# Mutations in an antibody Fv against an AsnC family transcriptional regulator

The target is an AsnC family transcriptional regulator from Candidatus Woesearchaeota.

Target sequence: MTAAMHWGDPLISAFVLIAVRAGREKKVLNEIQGVKGIEFVNELYGEWDLIAKLEGEQLEAIDHIISDDIRTNPDVKLTSTMIVAR

Starting Fv, numbered sequentially along each chain: VH: QVQLVESGGGLIQPGGSLRLSCAVSGFTFSKNAMTWVRQAPGKGLEWVSVILESGRTKYADSVVGRFTISRDNSKNTLYLQMNSLRAEDTAVYYCASTDPEERNIWDFAYWGQGTLVTVSS VL: DIQMTQSPSTLSASVGDRVTITCRASQSTTDNLAWYQQKPGKAPKLLIYDVDELQSGVPSRFSGSGSGTEFTLTISSLQPDDFATYYCQQVDSSLRVTFGQGTKVDIK

This is the structural model for those sequences.
Amino acid sequence: MTAAMHWGDPLISAFVLIAVRAGREKKVLNEIQGVKGIEFVNELYGEWDLIAKLEGEQLEAIDHIISDDIRTNPDVKLTSTMIVAR
Amino acid sequence: QVQLVESGGGLIQPGGSLRLSCAVSGFTFSKNAMTWVRQAPGKGLEWVSVILESGRTKYADSVVGRFTISRDNSKNTLYLQMNSLRAEDTAVYYCASTDPEERNIWDFAYWGQGTLVTVSS
Amino acid sequence: DIQMTQSPSTLSASVGDRVTITCRASQSTTDNLAWYQQKPGKAPKLLIYDVDELQSGVPSRFSGSGSGTEFTLTISSLQPDDFATYYCQQVDSSLRVTFGQGTKVDIK
């Protein structure tokens, strides 16, 4: 019997657009893509350089990842977060 | 509008302790990192410490082990507990922060007015 | 720690002059490099972030450039309001922050 029999707790999802210093896109992608709570990170063409999909049980968990693992990276210039609506 | 207001500075003898406060308004305090920077009279700026949204902290080598940064999100207040004070800790102490929603946390766009700490016998 | 050395330490210039201040890192640092202006008795004011991005409300005569170990702040045409001390700031990959020692600009 596993203790993980909880069903139906919806994860909160967010998409985070990330602008980085020119030429640092792959470096930043590699630094953040392994972070727990980040489902994927993709490189973009255009105004924004990266997009990350984050998941967490609470909005606070999303905020921790953004603050501690993304906005702290010195090569990250800006972030913009969109919380997925249900 | 964003406001950061430091308090708690004063005159203290070497070896003493002092607690600084920084009251914050105008942004969601709990979602942002907060930083202390100090400036000795007539000297340049020196980074002291940061506390992240998660509560993780970092300190300059000159203060590690003596100073403790903390935050109380229910009061929108940042603290700096300073122990074992030395003459070289004499400075104006500033709290600082960046735009809490979009920017890198190291771009200190918002500063308080500073509070003076004087360590002298 | 990475040390940041500014040059010159002081300078005097006339209104309208082009002023260049350099900040040199003791070893290669990140591109998170900022410039601050400070007037006596006041808190620092952010001018430039991420090497070359102008902070909102800062006049366009201010600009930044550089990479690696050498960074510059340029004031294209010095104005009376630009009398101040200027500081660079870097953060390294270990998340330690260092300011340069400052450059005082006197207007004559």

All structures and outcomes here come from computed predictions, not from measurements.

## 1. VH p.Ser54Asn and VL p.Asp50Glu

What VH p.Ser54Asn and VL p.Asp50Glu do to predicted binding is weaken it. In the starting design, VH Ser54 in CDR-H2 rests against target His64 and hydrogen-bonds to target Asp68. VL Asp50 in CDR-L2 contacts target Arg21 and Lys77. Both replacements are longer and may fit less well, but the mutant cannot be placed reliably, so the cause is unresolved.

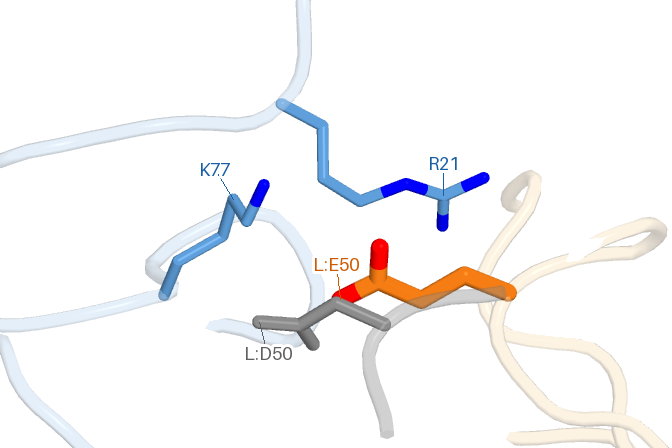
VL p.Asp50Glu near target Arg21 and Lys77, with the old side chain gray, the new one orange and target residues blue. These views use one predicted model apiece and draw its polar contacts as dashes; the discussion ignores those that don't recur across predictions.

## 2. VH p.Glu53Gln and VL p.Leu95Lys

Status of VH p.Glu53Gln with VL p.Leu95Lys: predicted affinity improves over the running best. VH Glu53 holds a negative charge near target Asp68; glutamine removes that charge while still touching target Ser67. In CDR-L3, lysine gives up leucine's contact with target Pro74 but adds a hydrogen bond to target Thr72. Relieved repulsion, the new bond or both could be responsible. Both mutations are carried forward.

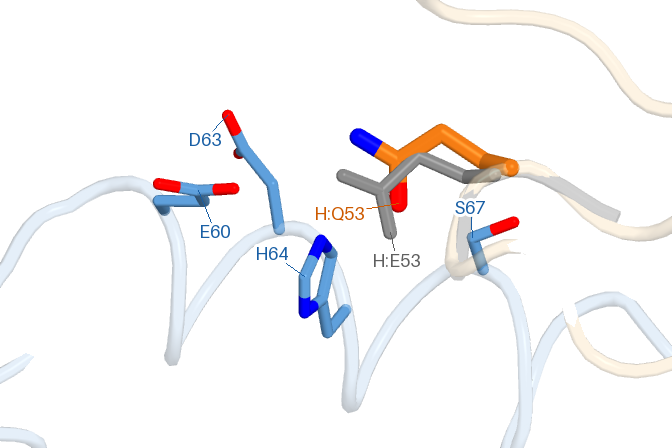
VH p.Glu53Gln beside target Glu60, Asp63, His64 and Ser67.

## 3. VH p.Ile105Val

Engineered into the running best, VH p.Ile105Val tightens modelled binding. Valine, one carbon smaller, keeps this CDR-H3 position's main-chain hydrogen bond with target Arg71 and its packing against target Arg71 and Thr72. Elsewhere, VH Gln53 gains contact with target His64, and VL Asn32 loses a bond to target Pro74. These shifts do not clearly explain the gain. Valine is kept.

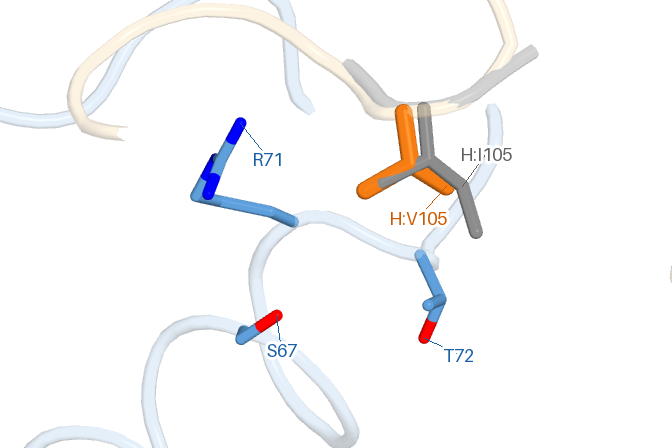
VH p.Ile105Val with target Ser67, Arg71 and Thr72.

## 4. VH p.Trp106Val

The VH p.Trp106Val mutant is predicted to bind the target far worse. This CDR-H3 tryptophan donates a hydrogen bond to the backbone of target Thr72. Valine has neither the indole NH nor the broad ring, and either loss may explain why no dependable arrangement of the complex emerges.

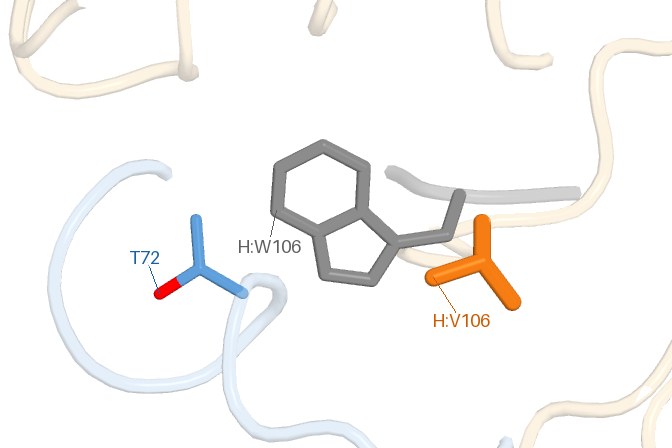
VH p.Trp106Val laid onto the earlier design's pose, beside target Thr72.

## 5. VH p.Gln53Arg and VL p.Lys95Leu

Here is the call for VH p.Gln53Arg with VL p.Lys95Leu: predicted binding is down. Arginine forms a salt bridge with target Asp63 but approaches the like charge of target Arg71, and VH positions 53 and 54 lose their backbone bonds to target Asp68. Restoring VL Leu95 recovers contact with target Pro74 but sacrifices the hydrogen bond to target Thr72. Either mutation could account for the decline.

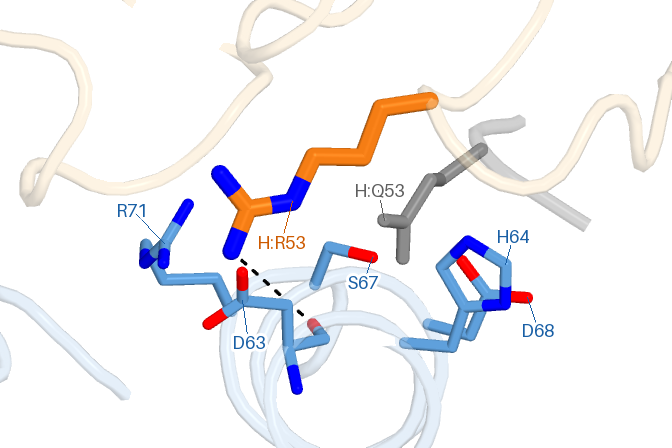
VH p.Gln53Arg among target Asp63, His64, Ser67, Asp68 and Arg71.

## 6. VH p.Gln53Arg and VH p.Glu102Leu

Note: VH p.Gln53Arg with VH p.Glu102Leu is expected to weaken the complex greatly. VH Gln53 lies along the target helix, while VH Glu102 in CDR-H3 pairs main chain to main chain with target Thr79 on a strand. Leucine could in principle keep that bond but might alter the loop's shape. Without a trustworthy model of the mutant, this remains conjecture.

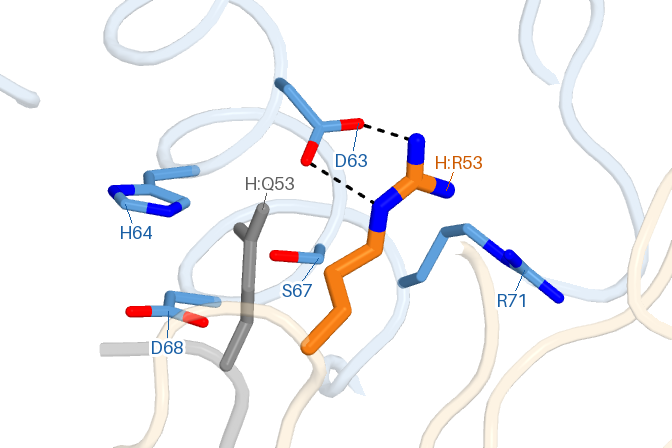
VH p.Gln53Arg with target Asp63, His64, Ser67, Asp68 and Arg71.

## 7. VH p.Gln53Arg and VL p.Asp92Ser

What VH p.Gln53Arg and VL p.Asp92Ser do to computed binding is leave it about as is. Arginine again bridges to target Asp63 near target Arg71, at the expense of backbone bonds to target Asp68. VL position 92 only grazes target Pro74 with either residue. Arginine's tolerance here suggests that its partner mutations mattered in mutants 5 and 6, although serine could be compensating. Neither mutation is kept.

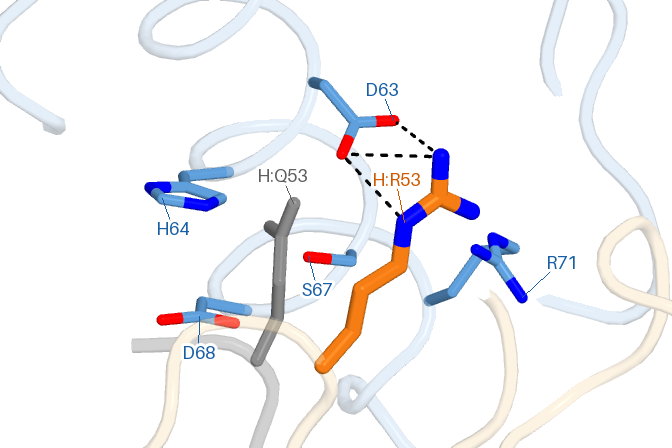
VH p.Gln53Arg near target Asp63, His64, Ser67, Asp68 and Arg71.

## 8. VH p.Asn104Tyr

Status of VH p.Asn104Tyr: predicted affinity is sharply diminished versus the running best. The compact amide of this CDR-H3 asparagine hydrogen-bonds to the backbone of target Arg71, Asn73 and Val76. A bulky phenol probably cannot reproduce that network, and the mutant has no convincing bound position.

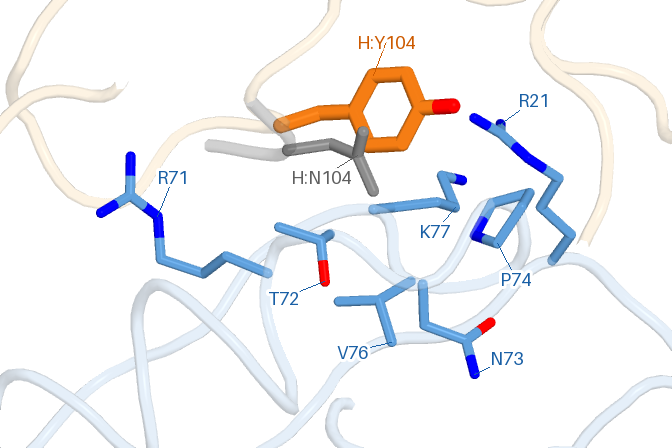
VH p.Asn104Tyr with target Arg21, Arg71, Thr72, Asn73, Pro74, Val76 and Lys77.

## 9. VL p.Asp50Asn

Engineered into the running best, VL p.Asp50Asn roughly preserves predicted binding. Aspartate only brushes target Arg21 and Lys77 here, whereas asparagine makes a backbone hydrogen bond to the first and leans on the second. The negative charge appears dispensable, but the closer contacts bring no clear benefit, so aspartate stays.

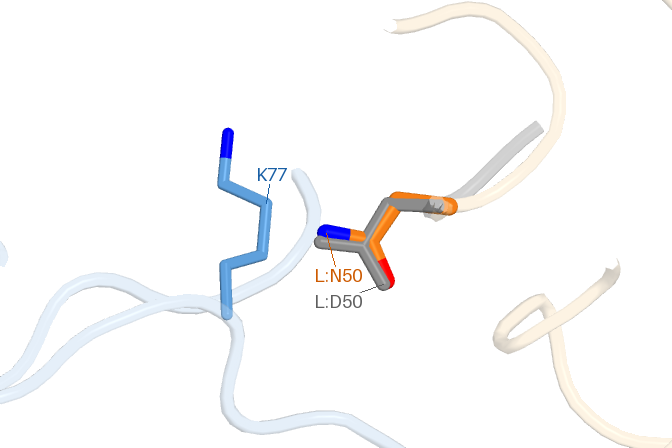
VL p.Asp50Asn beside target Lys77.

## 10. VH p.Pro100Ser

The VH p.Pro100Ser mutant is predicted to bind the target far better. This CDR-H3 position keeps its backbone hydrogen bond to target Arg71, and neighbouring VH Glu101 adds another. VL Asn32 regains its bond to the backbone of target Pro74, though VH Arg56 loses a salt bridge with target Asp68. Removing proline's ring plausibly lets the loop settle around target Arg71. Serine joins the running best.

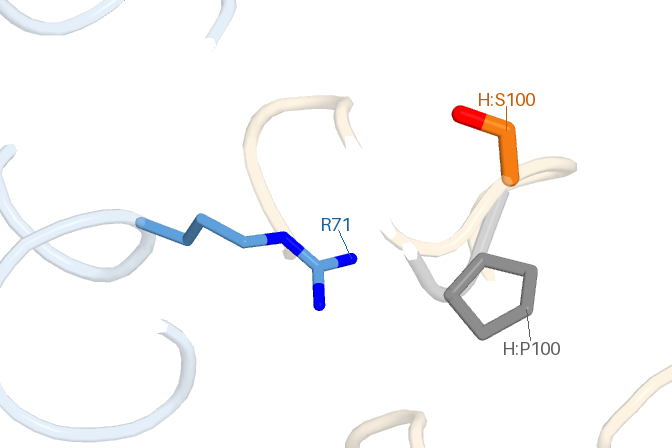
VH p.Pro100Ser beside target Arg71.

## 11. VH p.Arg103Lys and VL p.Asp50Leu

Here is the call for VH p.Arg103Lys with VL p.Asp50Leu: modelled binding is essentially flat. VH position 103 bonds to target Arg71 through its backbone, which lysine preserves along with the charge. VL Leu50 adds packing against target Arg21 and Lys77, whose long aliphatic stems can accommodate a nonpolar neighbour. VH Asn104, however, loses its bond to target Arg71. Neither mutation is adopted.

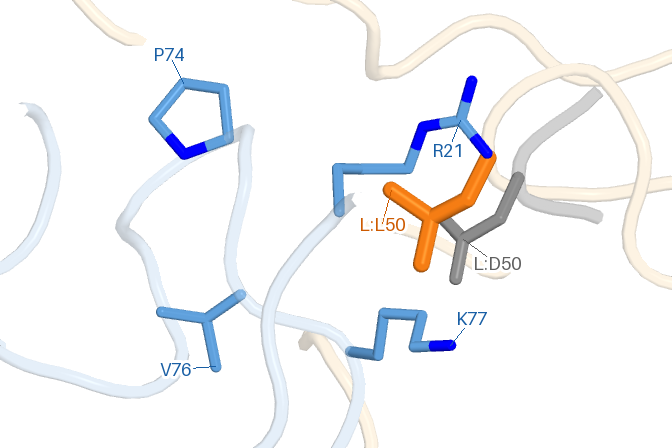
VL p.Asp50Leu with target Arg21, Pro74, Val76 and Lys77.

## 12. VL p.Asp31Gly and VL p.Asp92Tyr

Note: VL p.Asp31Gly with VL p.Asp92Tyr is expected to leave the complex about as stable. In CDR-L1, glycine trades salt bridges with target Arg21 and Arg24 for a backbone bond to the former. VL Tyr92 remains at the fringe of target Pro74. The bridges seem to contribute little overall, unless tyrosine offsets their loss. The running best stands.

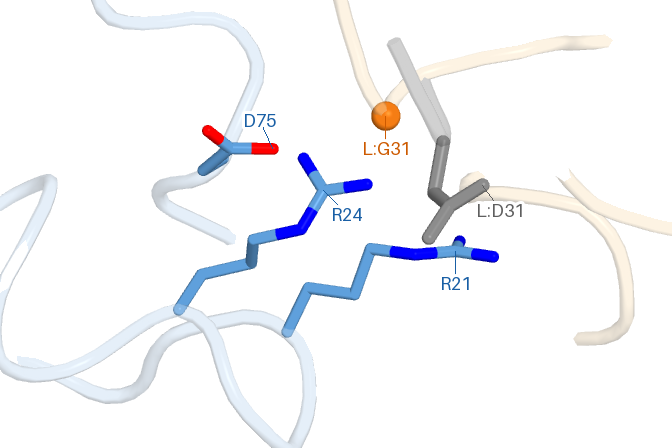
VL p.Asp31Gly with target Arg21, Arg24 and Asp75.

## 13. VH p.Arg56Ser and VL p.Asp31Glu

What VH p.Arg56Ser and VL p.Asp31Glu do to predicted binding is leave it much the same. Serine removes a CDR-H2 salt bridge with target Asp69. VL Glu31 keeps the bridge with target Arg24 and still touches target Arg21, without the charge pairing. Such pairs may repay little beyond the cost of displacing water. Neither mutation advances.

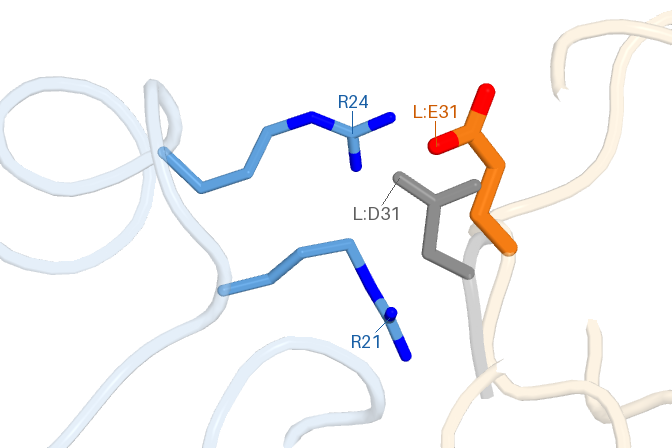
VL p.Asp31Glu beside target Arg21 and Arg24.

## 14. VH p.Ala33Gly and VL p.Asn32Asp

Status of VH p.Ala33Gly with VL p.Asn32Asp: computed affinity is diminished versus the running best. VL Asn32 donates a hydrogen bond to the backbone of target Pro74. Aspartate cannot, although it gains a salt bridge with target Arg21. VH position 33 scarcely reaches target Ser67 either way, but glycine could loosen CDR-H1. VH Asn104 also loses its bond to target Arg71. The two mutations' effects cannot be separated.

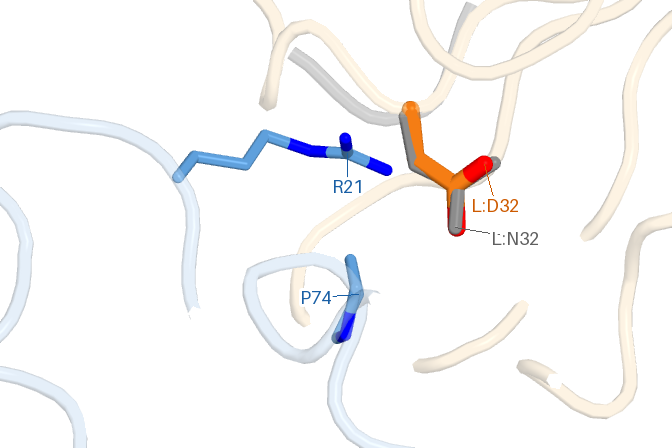
VL p.Asn32Asp with target Arg21 and Pro74.

## 15. VH p.Arg103Tyr and VL p.Asp31Gln

Engineered into the running best, VH p.Arg103Tyr and VL p.Asp31Gln greatly loosen predicted binding. Tyrosine keeps the backbone bond to target Arg71 and adds contact with target Leu78, while glutamine forfeits the bridges with target Arg21 and Arg24. CDR-H2 also loses hydrogen bonds to target His64 and Asp68. Because mutant 12 tolerates losing the same bridges, their loss alone is an unlikely explanation. Tyrosine may shift the fit, but it is not tested alone.

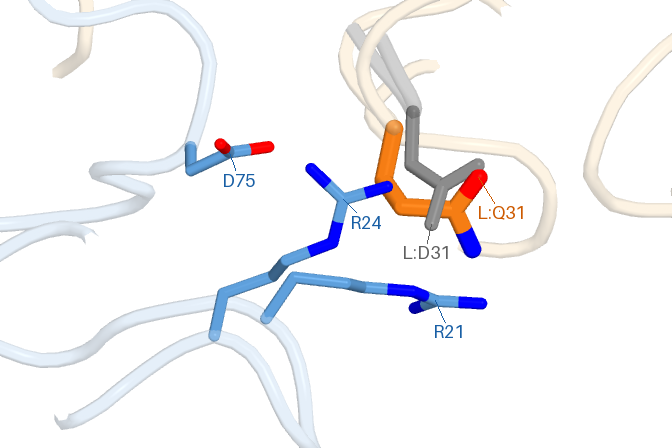
VL p.Asp31Gln with target Arg21, Arg24 and Asp75.

## 16. VH p.Ser54Val

The VH p.Ser54Val mutant is modelled to bind the target worse. Valine retains contact with target His64 and the backbone bond to target Asp68, but lacks the hydroxyl that also engages that carboxylate. VH Gln53 loses its bond to target His64. A small hydroxyl side chain seems preferred, consistent with mutant 1.

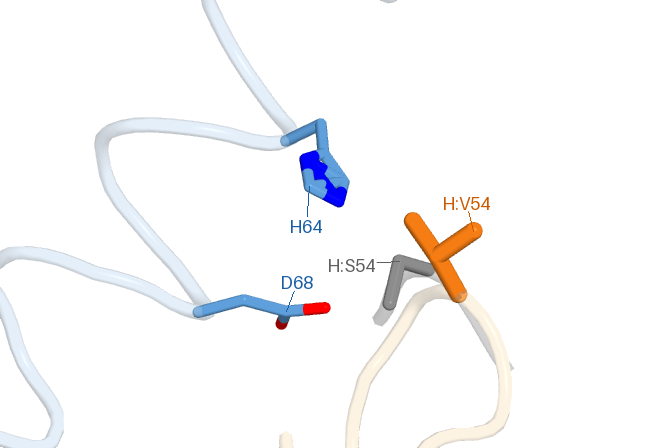
VH p.Ser54Val beside target His64 and Asp68.

## 17. VH p.Gln53Ile and VH p.Thr98Leu

Here is the call for VH p.Gln53Ile with VH p.Thr98Leu: predicted binding is about level. Isoleucine covers target Asp63, His64 and Ser67 as glutamine does, without the side-chain hydrogen bond, so packing may suffice here. Leucine loses threonine's marginal contact with target Arg71, and VH Lys31, Asn32 and Glu101 lose bonds to that arginine. The contacts do not explain why this costs so little. Neither mutation is kept.

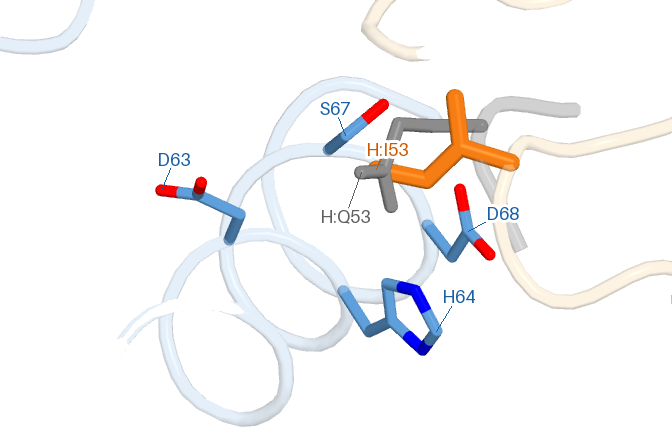
VH p.Gln53Ile with target Asp63, His64, Ser67 and Asp68.

## 18. VL p.Val51Ala and VL p.Asp92Glu

Note: VL p.Val51Ala with VL p.Asp92Glu is expected to strengthen the complex. Alanine in CDR-L2 largely gives up valine's contact with target Arg21. Glutamate, like aspartate, hardly reaches target Pro74, but adjacent VL Val91 now sits against that proline. The same contact appears in mutants that do not improve, so the gain remains unexplained. Both mutations are carried forward.

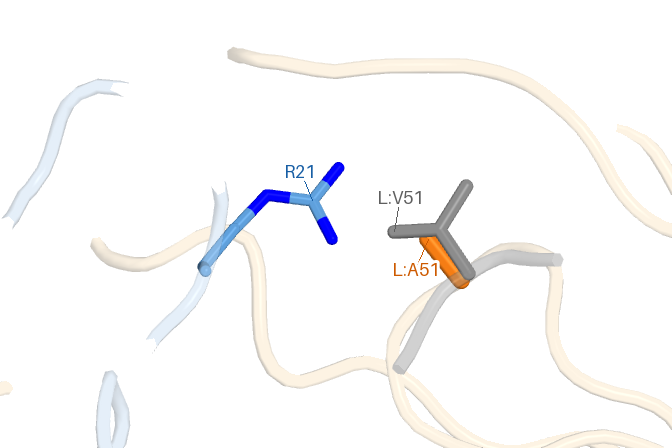
VL p.Val51Ala beside target Arg21.

## The final design and what the predictions favor

Mutant 18 is the overall best, with a confidently modelled interface and far better predicted binding than the start. It carries VH p.Glu53Gln, p.Pro100Ser and p.Ile105Val, with VL p.Val51Ala, p.Asp92Glu and p.Leu95Lys.

Final sequence: VH: QVQLVESGGGLIQPGGSLRLSCAVSGFTFSKNAMTWVRQAPGKGLEWVSVILQSGRTKYADSVVGRFTISRDNSKNTLYLQMNSLRAEDTAVYYCASTDSEERNVWDFAYWGQGTLVTVSS VL: DIQMTQSPSTLSASVGDRVTITCRASQSTTDNLAWYQQKPGKAPKLLIYDADELQSGVPSRFSGSGSGTEFTLTISSLQPDDFATYYCQQVESSKRVTFGQGTKVDIK

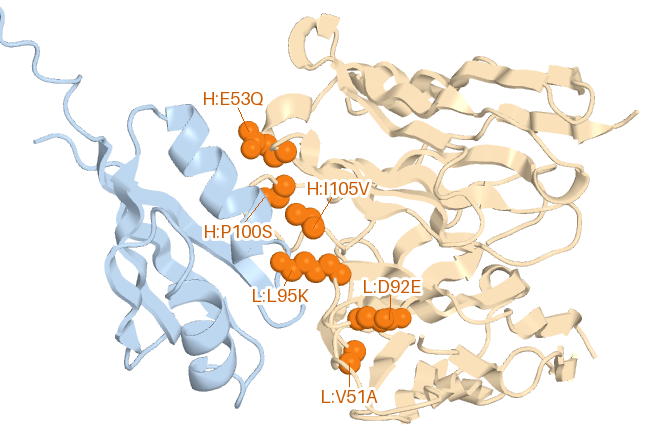
The final complex, with the target pale blue, the binder pale orange and side chains that differ from the start as orange spheres.

The predictions favor a CDR-H3 whose backbone engages target Arg71 and pairs with target Lys77 and Thr79. Serine is preferred to proline at VH 100, and valine to isoleucine at VH 105. VH Asn104, VH Trp106 and probably VL Asn32 supply important side-chain donors to the target backbone, while VL Lys95 may help by bonding to target Thr72.

Against the target's acidic helix, the models favor a small hydroxyl at VH 54 and apparently a non-acidic side chain that packs well at VH 53. Charges at VH 56, VL 31 and VL 50 look negotiable, and VL Ala51 and Glu92 are supported only as a pair.

The predictions argue against tyrosine's bulk at VH 104 and against valine at VH 54 or 106. Less certainly, because they appear only in double mutants, they also disfavor VH Gly33, Leu102 and Tyr103, and VL Asp32 and Glu50.